# Side-chain swaps in a minibinder against a Chromatiaceae helix-turn-helix protein

The starting design is an 86-residue minibinder that lays its fourth helix across a helix-turn-helix protein from Chromatiaceae, with further contacts from two other helices, a loop and a strand. All structures and binding effects described here come from a predictive model, not from experiments.

Target sequence, possibly one domain of the protein: MEPEFASLTRRIGSRLRAERQRRGWSLSDLSARTADQLSKSRISNYEQGIRRMGLEAAHQIAAALETVSPAWLLMLEEYNPLTDDELRLIQGFRAMNEARQRQLLDMVEIPEQQDTSSEPVTTT

Starting binder sequence: SKEFDKLMAQLKKDFEAFMEEAKKKGGIVTMKQFKDFMKPHAKKLGVDELVDSFTGDDVKFDLKQVREMFADMLDYITEYEEARNQ

Structure prediction before any mutation:
Amino acid sequence: MEPEFASLTRRIGSRLRAERQRRGWSLSDLSARTADQLSKSRISNYEQGIRRMGLEAAHQIAAALETVSPAWLLMLEEYNPLTDDELRLIQGFRAMNEARQRQLLDMVEIPEQQDTSSEPVTTT
Amino acid sequence: SKEFDKLMAQLKKDFEAFMEEAKKKGGIVTMKQFKDFMKPHAKKLGVDELVDSFTGDDVKFDLKQVREMFADMLDYITEYEEARNQ
Repeated sequence: MEPEFASLTRRIGSRLRAERQRRGWSLSDLSARTADQLSKSRISNYEQGIRRMGLEAAHQIAAALETVSPAWLLMLEEYNPLTDDELRLIQGFRAMNEARQRQLLDMVEIPEQQDTSSEPVTTT
Repeated sequence: SKEFDKLMAQLKKDFEAFMEEAKKKGGIVTMKQFKDFMKPHAKKLGVDELVDSFTGDDVKFDLKQVREMFADMLDYITEYEEARNQ
């Protein structure tokens, strides 16, 4: 039967691949986001379950992904990652300038006040 | 074991021949080509399930990247053998 390290390494690799792919990133794109600290081939080996991911690599990859912890990536935590819609929202928000970010937050932070009669007529 | 050592030695020897051939063909290796090279060796070494699981057949690697991938494969195979014998 498959050793536990092999099973775990494969599952961690699957997590990494899913997070990269849902962002629309190639292996080279992720490598660049780690400031080339991790090569395309190294990232491929993590994803394919060939190379066990160490703590340093987990931090580098989590920093590149921006929305997951190294602990989650290493299967040390089981809390759910962001949904696809949540990821899209966060990526879009982070790409916006400050004024656009404020505009978006006003739409979200006032859901109770947005239920009042004034919400649709006061903004364009 | 001595059989494991013989299989690993043969894998390393065949890898160098694979790399010389890849160099003659432009120094680019796809994941498919790497997988196909590994399959017969992986079967003998008991790690064919891993190699069969590889995805991204069309992803391309230069020779330096292929050596990194192979080095990691050797480490994996060694660790797998050690774990299996515990």

Residues belong to the binder unless labelled as the target's. Along helix 4, Gln65, Glu68, Met69 and Asp72 face a polar patch that includes target Ser41, Arg42, Asn45 and Arg51. Further along, Tyr76, Glu79, Tyr80 and Ala83 gather around target Phe5. Met31, Leu50, Phe54, Thr55 and Met73 meet the stretch from target Gln48 to Ile50, while Lys60 and Phe61 lie against target Lys40. Each mutant is built from and compared with the working design, the best one so far.

## p.Asp72Leu

Asp72, in helix 4, forms salt bridges with target Arg42 and Arg51 and a hydrogen bond with target Asn45. The swap is predicted to impair binding severely, and the starting design stays. The model cannot place the mutant reliably. Leucine probably leaves these polar groups without a partner, since it has no charge and its side chain cannot form hydrogen bonds.

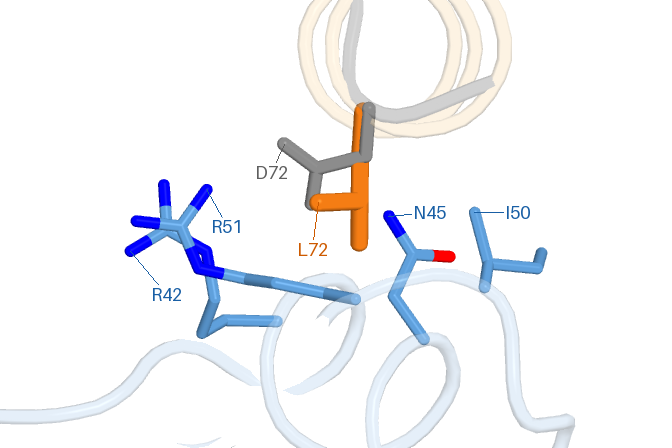
The p.Asp72Leu swap is overlaid on the earlier pose, with the old side chain gray, the new one orange, and target Arg42, Asn45, Ile50 and Arg51 blue. Throughout, dashed lines are the polar contacts of just the one model drawn; some don't hold up in repeat predictions, and the text doesn't count them.

## p.Gln33Asp and p.Phe54Trp

Gln33, in helix 2, has no stable target contact, while the loop residue Phe54 rests on target Gln48 and Ile50. Predicted affinity rises, and both swaps enter the working design. Trp54 keeps the packing and adds a hydrogen bond to the backbone of target Gln48. Target Arg10 also gains a salt bridge with Glu49 and packing from Leu50. The indole NH, which phenylalanine lacks, is a plausible cause, although Asp33 may contribute without touching the target.

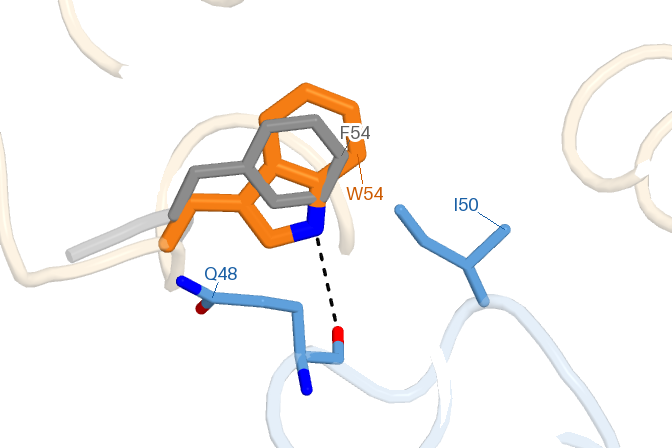
The p.Phe54Trp swap is shown with target Gln48 and Ile50.

## p.Met31His and p.Tyr80Val

Met31, in helix 2, touches target Gln48, and Tyr80, late in helix 4, covers target Glu2, Pro3, Phe5 and Ala6. This mutant is expected to be a weaker binder and is set aside. His31 still meets target Gln48, Val80 reaches only target Pro3, and Glu49 now lies against target Glu2. This comparison cannot tell whether the more polar histidine or the smaller valine is responsible.

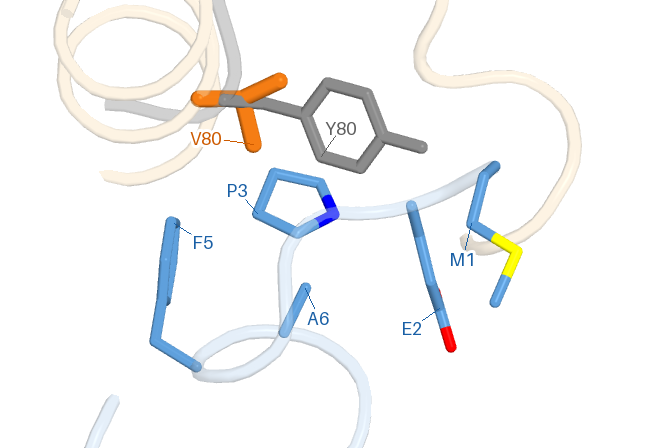
The p.Tyr80Val swap is shown with target Glu2, Pro3, Phe5 and Ala6.

## p.Ile28Thr and p.Leu50Ala

Ile28, in strand 1, makes no lasting contact with the target, whereas Leu50, in helix 3, sits against target Arg10 and Gly49. By the model, the mutant is less likely to bind, so neither swap is kept. Neither new residue engages the target, and both the Glu49 salt bridge and the Trp54 hydrogen bond disappear. Leucine's fit may hold these neighbours in position, though Thr28 could also affect the fold.

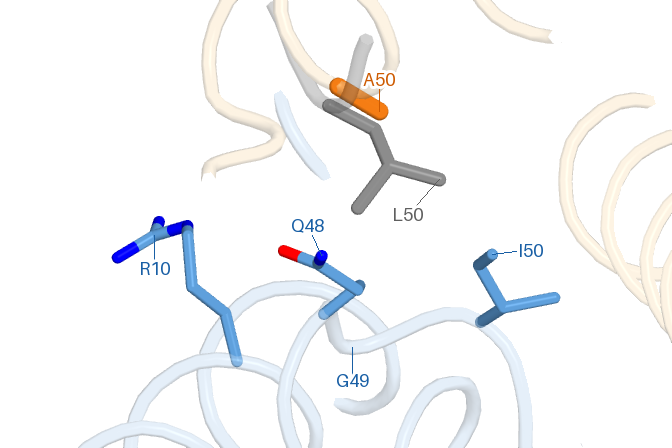
The p.Leu50Ala swap appears beside target Arg10, Gln48, Gly49 and Ile50.

## p.Glu49Asn and p.Tyr76Trp

Glu49, in helix 3, pairs with target Arg10 but lies near the like-charged target Glu2. Tyr76, in helix 4, nestles among target Phe5, Ala6 and Ile50. Predicted affinity falls sharply, and the pair is dropped. Asn49 has no stable contact, and Tyr80 loses target Glu2. Trp76 keeps tyrosine's partners and adds a hydrogen bond to the backbone of target Gly49. The lost salt bridge or the bulkier ring may outweigh that bond.

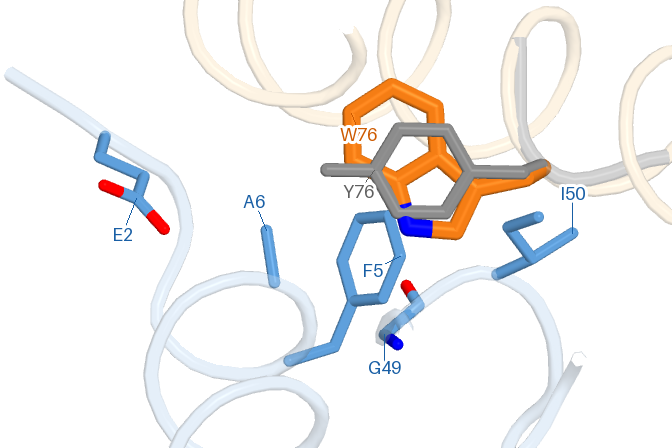
The p.Tyr76Trp swap is shown with target Phe5, Ala6, Gly49 and Ile50.

## p.Met31Asn and p.Ala83Gly

Met31 leans on target Gln48, and Ala83, near the end of helix 4, touches target Pro3 and Phe5. Together the swaps are predicted to impair binding and are not retained. Asn31 only grazes target Gln48, Gly83 only grazes target Pro3, and Tyr80 parts from target Phe5. Both swaps remove nonpolar surface, and glycine can fray a helix, so either could account for the decline.

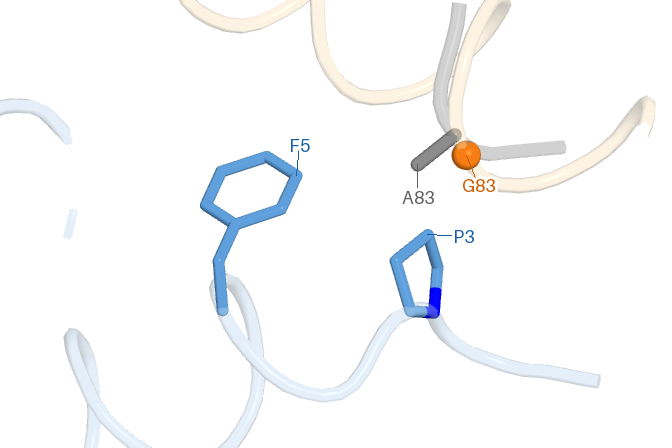
The p.Ala83Gly swap is shown with target Pro3 and Phe5.

## p.Thr55Val and p.Asp72Glu

The loop residue Thr55 hydrogen-bonds through its backbone to target Gln48, and Asp72 engages target Asn45 and Arg51. The model makes this mutant far less likely to bind, leaving the working design unchanged. No dependable pose emerges. Glutamate keeps the charge but may carry it too far out, while valine removes a hydroxyl that bonds to target Arg17 in the starting design.

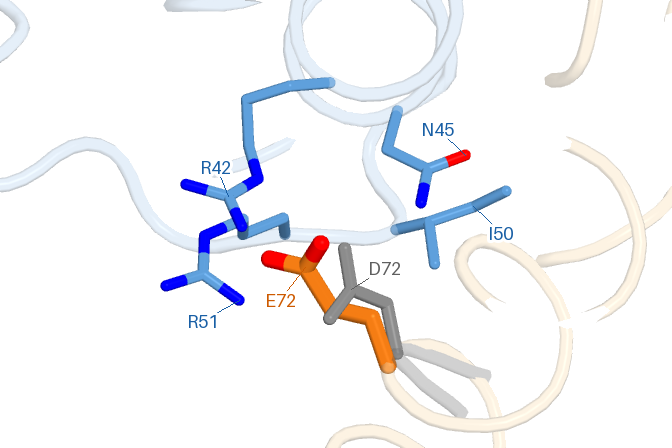
The p.Asp72Glu swap is overlaid on the earlier pose, with target Arg42, Asn45, Ile50 and Arg51.

## p.Glu68Gln and p.Asp72Glu

Glu68 hydrogen-bonds to target Ser39 and Ser41, one helical turn before Asp72 meets target Asn45 and Arg51. A much weaker binder is expected, and both swaps are discarded. Gln68 loses the serines and merely brushes target Asn45 and Arg51. Glu72 keeps the salt bridge to target Arg51, but neither it nor Met69 holds target Asn45. The patch seems sensitive to both charge and reach, although Glu72 is never tested alone.

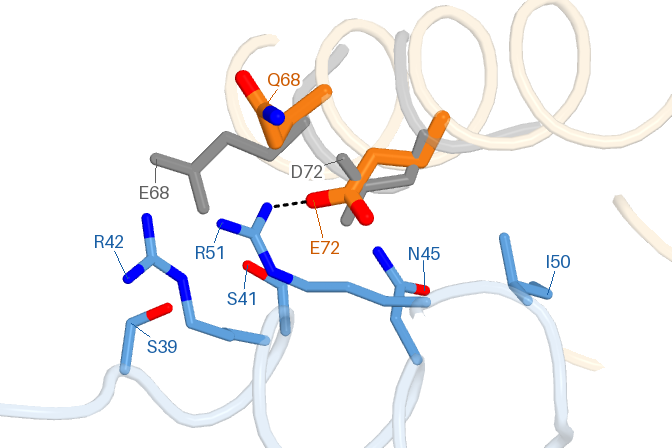
The p.Glu68Gln and p.Asp72Glu swaps are shown with target Ser39, Ser41, Arg42, Asn45 and Arg51.

## p.Tyr76His and p.Glu79Pro

Tyr76 contacts target Phe5, Ala6 and Ile50, and Glu79 touches target Phe5 while forming a salt bridge with target Arg52. Predicted affinity falls steeply, so the working design stands. His76 trades the packing for a hydrogen bond to the backbone of target Ile50. Pro79 has no steady partner, and Tyr80 loses target Pro3 and Phe5. A more polar ring and a proline-distorted helix could each loosen this nonpolar cluster.

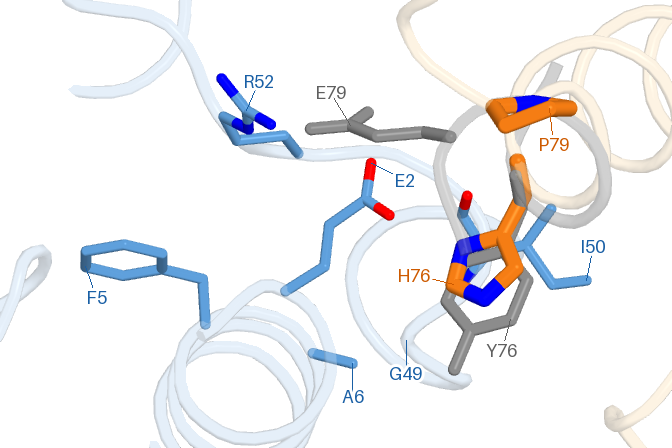
The p.Tyr76His and p.Glu79Pro swaps are shown with target Phe5, Ala6, Ile50 and Arg52.

## p.Gln65Arg and p.Glu79Gln

Gln65, early in helix 4, rests on target Ser41, and Glu79 pairs with target Arg52. The mutant is less likely to bind, by the model, and is not carried forward. Arg65 spans target Ser39 and Ser41, and Tyr80 loses target Glu2. Gln79 still touches target Phe5 but offers target Arg52 a hydrogen bond in place of the salt bridge. Both swaps make the binder more positive, which probably suits this arginine-rich surface poorly.

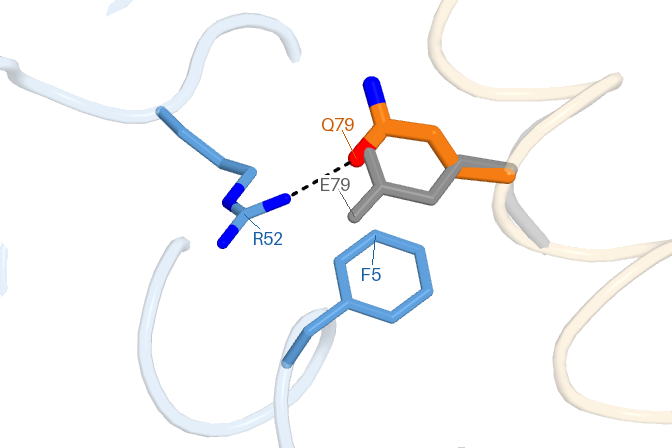
The p.Glu79Gln swap appears with target Phe5 and Arg52.

## p.Tyr80Phe and p.Glu82Lys

Tyr80 spreads over target Glu2, Pro3, Phe5 and Ala6, while Glu82, also in helix 4, has no regular partner. Predicted affinity is about the same, and the working design is retained. Phe80 keeps target Pro3 and Ala6, Lys82 stays clear, and Glu49 gains packing on target Arg10. The tyrosine hydroxyl appears dispensable, and a charge reversal off the interface seems tolerated.

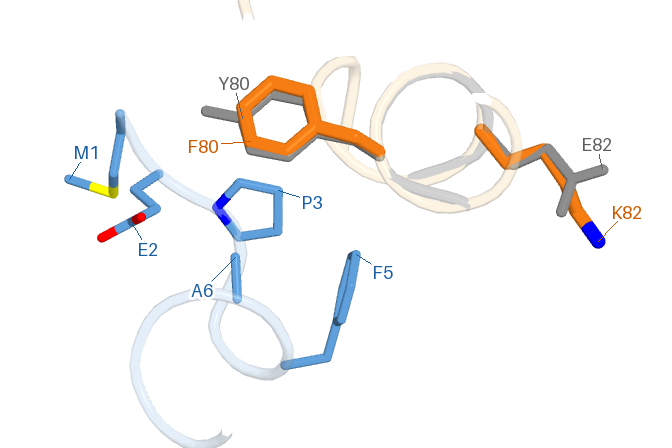
The p.Tyr80Phe and p.Glu82Lys swaps are shown with target Glu2, Pro3, Phe5 and Ala6.

## p.Ala71Pro

Ala71 lies in helix 4 and has no stable contact with the target. The swap is predicted to improve binding and joins the working design. Pro71 does not engage the target either. However, Gln65 exchanges its packing on target Ser41 for a hydrogen bond from its own backbone, and the Met69 backbone bonds to target Asn45. Proline usually disrupts helices, but here it may reshape one so that its backbone meets the target.

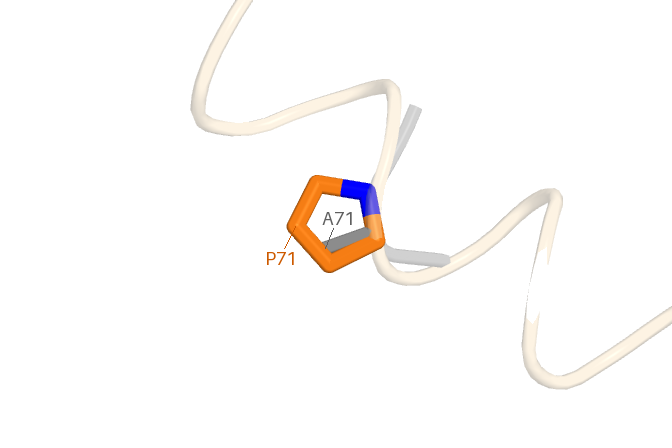
The p.Ala71Pro swap is shown with no target residue near enough to draw.

## p.Asp57Leu and p.Ile77Leu

Neither Asp57, in a loop, nor Ile77, in helix 4, touches the target consistently. This mutant is expected to be a stronger binder and becomes the working design. Neither leucine forms a steady contact, so the interface does not explain the gain. Leucine favors helices more than isoleucine does, making an effect on the binder's own fold conceivable.

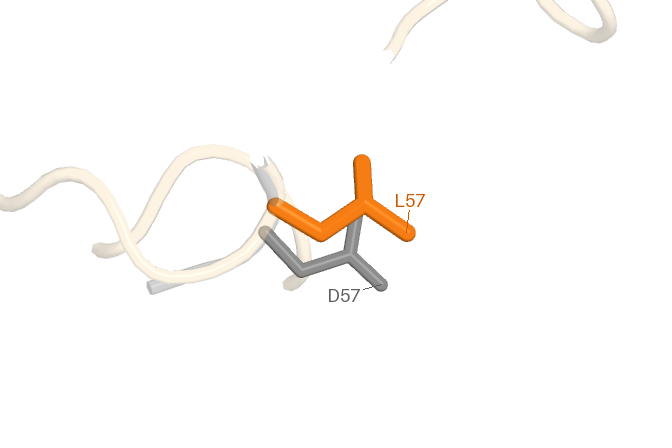
The p.Asp57Leu swap is shown with no target residue within drawing range.

## p.Met73Lys and p.Tyr76Leu

Met73 and Tyr76, a turn apart in helix 4, both press on target Ile50, and Tyr76 also meets target Phe5 and Ala6. The pair is predicted to impair binding heavily and is rejected. The model gives no trustworthy arrangement of the complex. Lysine brings a charge to a nonpolar contact, and leucine cannot reproduce tyrosine's flat ring, so either may spoil the fit around target Ile50.

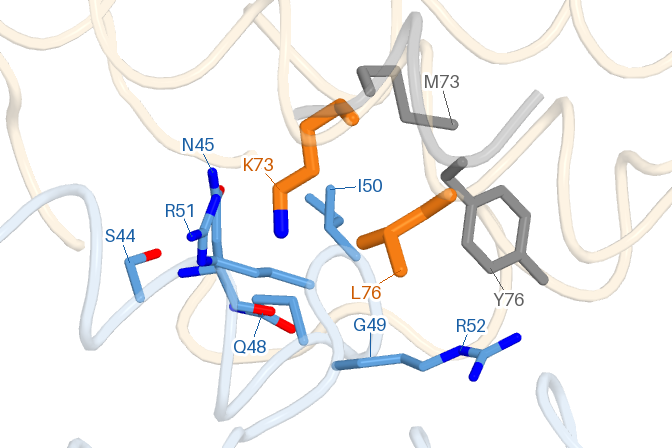
The p.Met73Lys and p.Tyr76Leu swaps are overlaid on the earlier pose, with target residues including Asn45, Ile50 and Arg51.

## p.Tyr80Val

Tyr80, which covers target Glu2, Pro3, Phe5 and Ala6, is now swapped alone. The mutant is about as likely to bind, by the model, and tyrosine stays. Val80 touches only target Pro3, Tyr76 loses target Phe5, and Glu49 meets target Glu2. The ring's broad contact apparently adds little. This points to His31 as the cause of the earlier decline alongside Val80, although the working design has changed since.

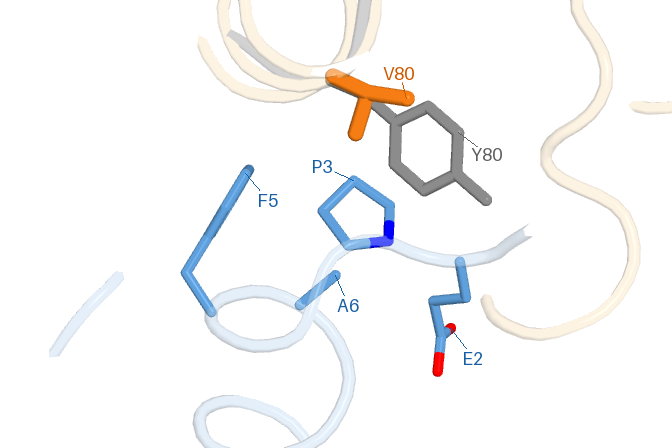
The p.Tyr80Val swap appears with target Glu2, Pro3, Phe5 and Ala6.

## p.Leu50Tyr

Leu50 fits against target Arg10 and Gly49. Predicted affinity falls a long way, and leucine is kept. Tyr50 lies on target Ile50 instead. The Trp54 hydrogen bond is lost, Tyr76 leaves target Ile50, and Tyr80 leaves target Phe5. The ring probably displaces its neighbours, and together with the alanine mutant this suggests a site suited to a medium-sized side chain.

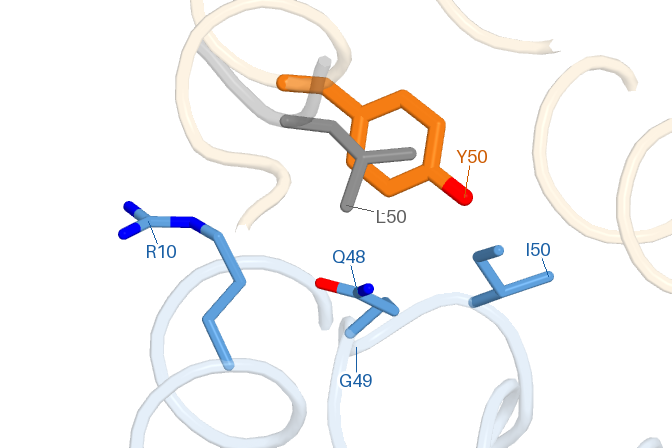
The p.Leu50Tyr swap is shown with target Arg10, Gln48, Gly49 and Ile50.

## p.Ser53Ile and p.Gln65Lys

Ser53, in helix 3, lightly touches target Arg10 and Gln48, and the Gln65 backbone bonds to target Ser41. The mutant is expected to be a far weaker binder and is abandoned. Its placement is too uncertain to assign contacts. Isoleucine may crowd a tight spot, while Lys65, like Arg65 before it, adds positive charge near target Lys40 and Arg42.

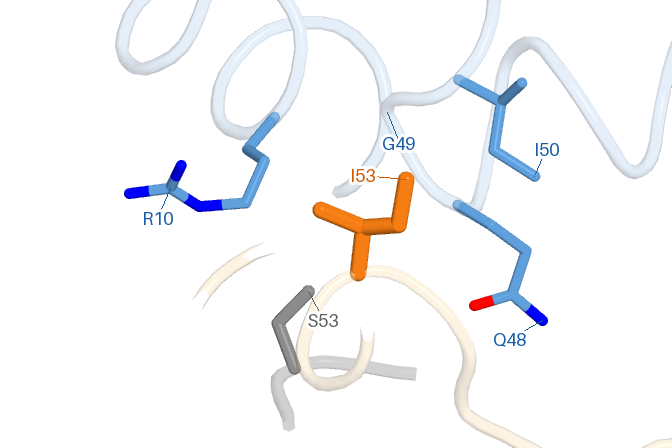
The p.Ser53Ile swap is overlaid on the earlier pose, with target Arg10, Gln48, Gly49 and Ile50.

## p.Phe61Leu and p.Tyr80Glu

Phe61, in strand 2, lies on target Lys40 and Ser44, and Tyr80 covers the target's N-terminal segment. By the model, binding becomes much less likely, and neither swap is adopted. No reliable pose is found. Since position 80 tolerates valine, losing its ring is an unlikely explanation. A negative charge near target Glu2, or the loss of the Phe61 ring, is more plausible.

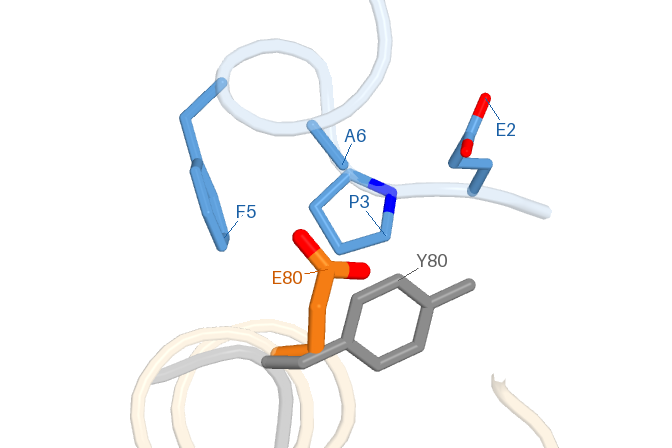
The p.Tyr80Glu swap is overlaid on the earlier pose, with target Glu2, Pro3, Phe5 and Ala6.

## p.Asp72Phe

Asp72 links target Arg42, Asn45 and Arg51 through salt bridges and hydrogen bonding. The swap is predicted to impair binding drastically, so aspartate remains. The model again fails to settle on a pose. Aromatic rings can stack against arginine, but every replacement tried here is consistent with a need for a short, negatively charged side chain.

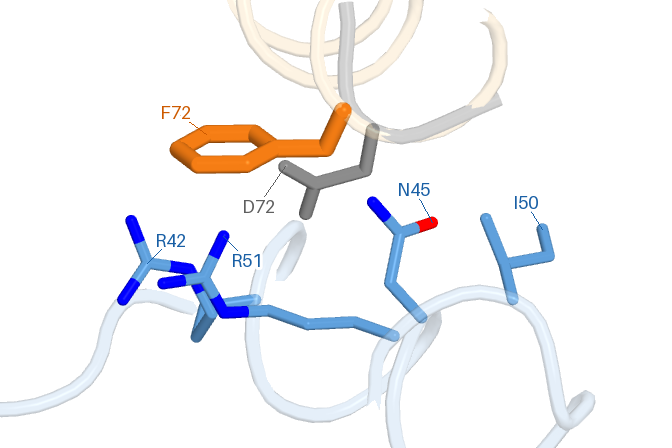
The p.Asp72Phe swap is overlaid on the earlier pose, with target Arg42, Asn45, Ile50 and Arg51.

## The final design and the target's preferences

The best design carries p.Gln33Asp, p.Phe54Trp, p.Asp57Leu, p.Ala71Pro and p.Ile77Leu. It is expected to be a much stronger binder than the starting design, and its interface is modelled with confidence.

Final binder sequence: SKEFDKLMAQLKKDFEAFMEEAKKKGGIVTMKDFKDFMKPHAKKLGVDELVDSWTGLDVKFDLKQVREMFPDMLDYLTEYEEARNQ

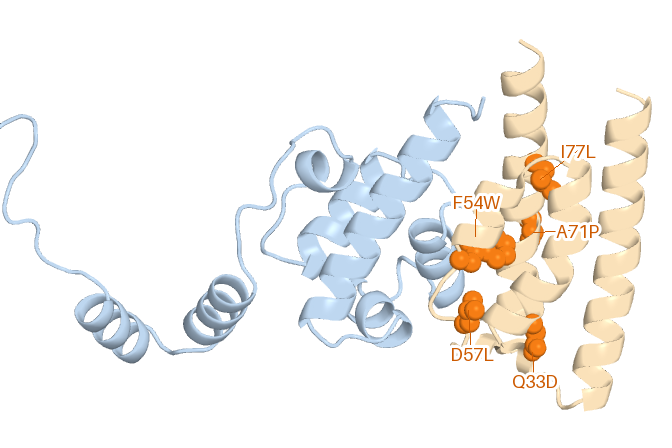
The final complex shows the target in pale blue and the binder in pale orange, with side chains that differ from the start as orange spheres.

The predictions favor acidic side chains facing the target's basic and polar groups. Asp72, set among target Arg42, Asn45 and Arg51, has the clearest support. Paired swaps also suggest keeping Glu68 at target Ser39 and Ser41, Glu79 at target Arg52, and Glu49 at target Arg10.

Around target Gln48 to Ile50, the model favors well-fitted, largely nonpolar side chains: medium-sized Leu50 and, on evidence from pairs, Met31, Met73, Tyr76 and the hydrogen-bonding Trp54. Phe61 and Ala83 appear worth keeping at the edges, while position 80 accepts tyrosine, phenylalanine or valine. Positions without direct contact also matter, as Pro71 shows.

The predictions argue most directly against hydrophobic residues at 72 and a bulky ring at 50. More tentatively, they disfavor glutamate at 72 or 80, positive charge at 65 or 73, alanine at 50, a large side chain at 53, and proline at 79.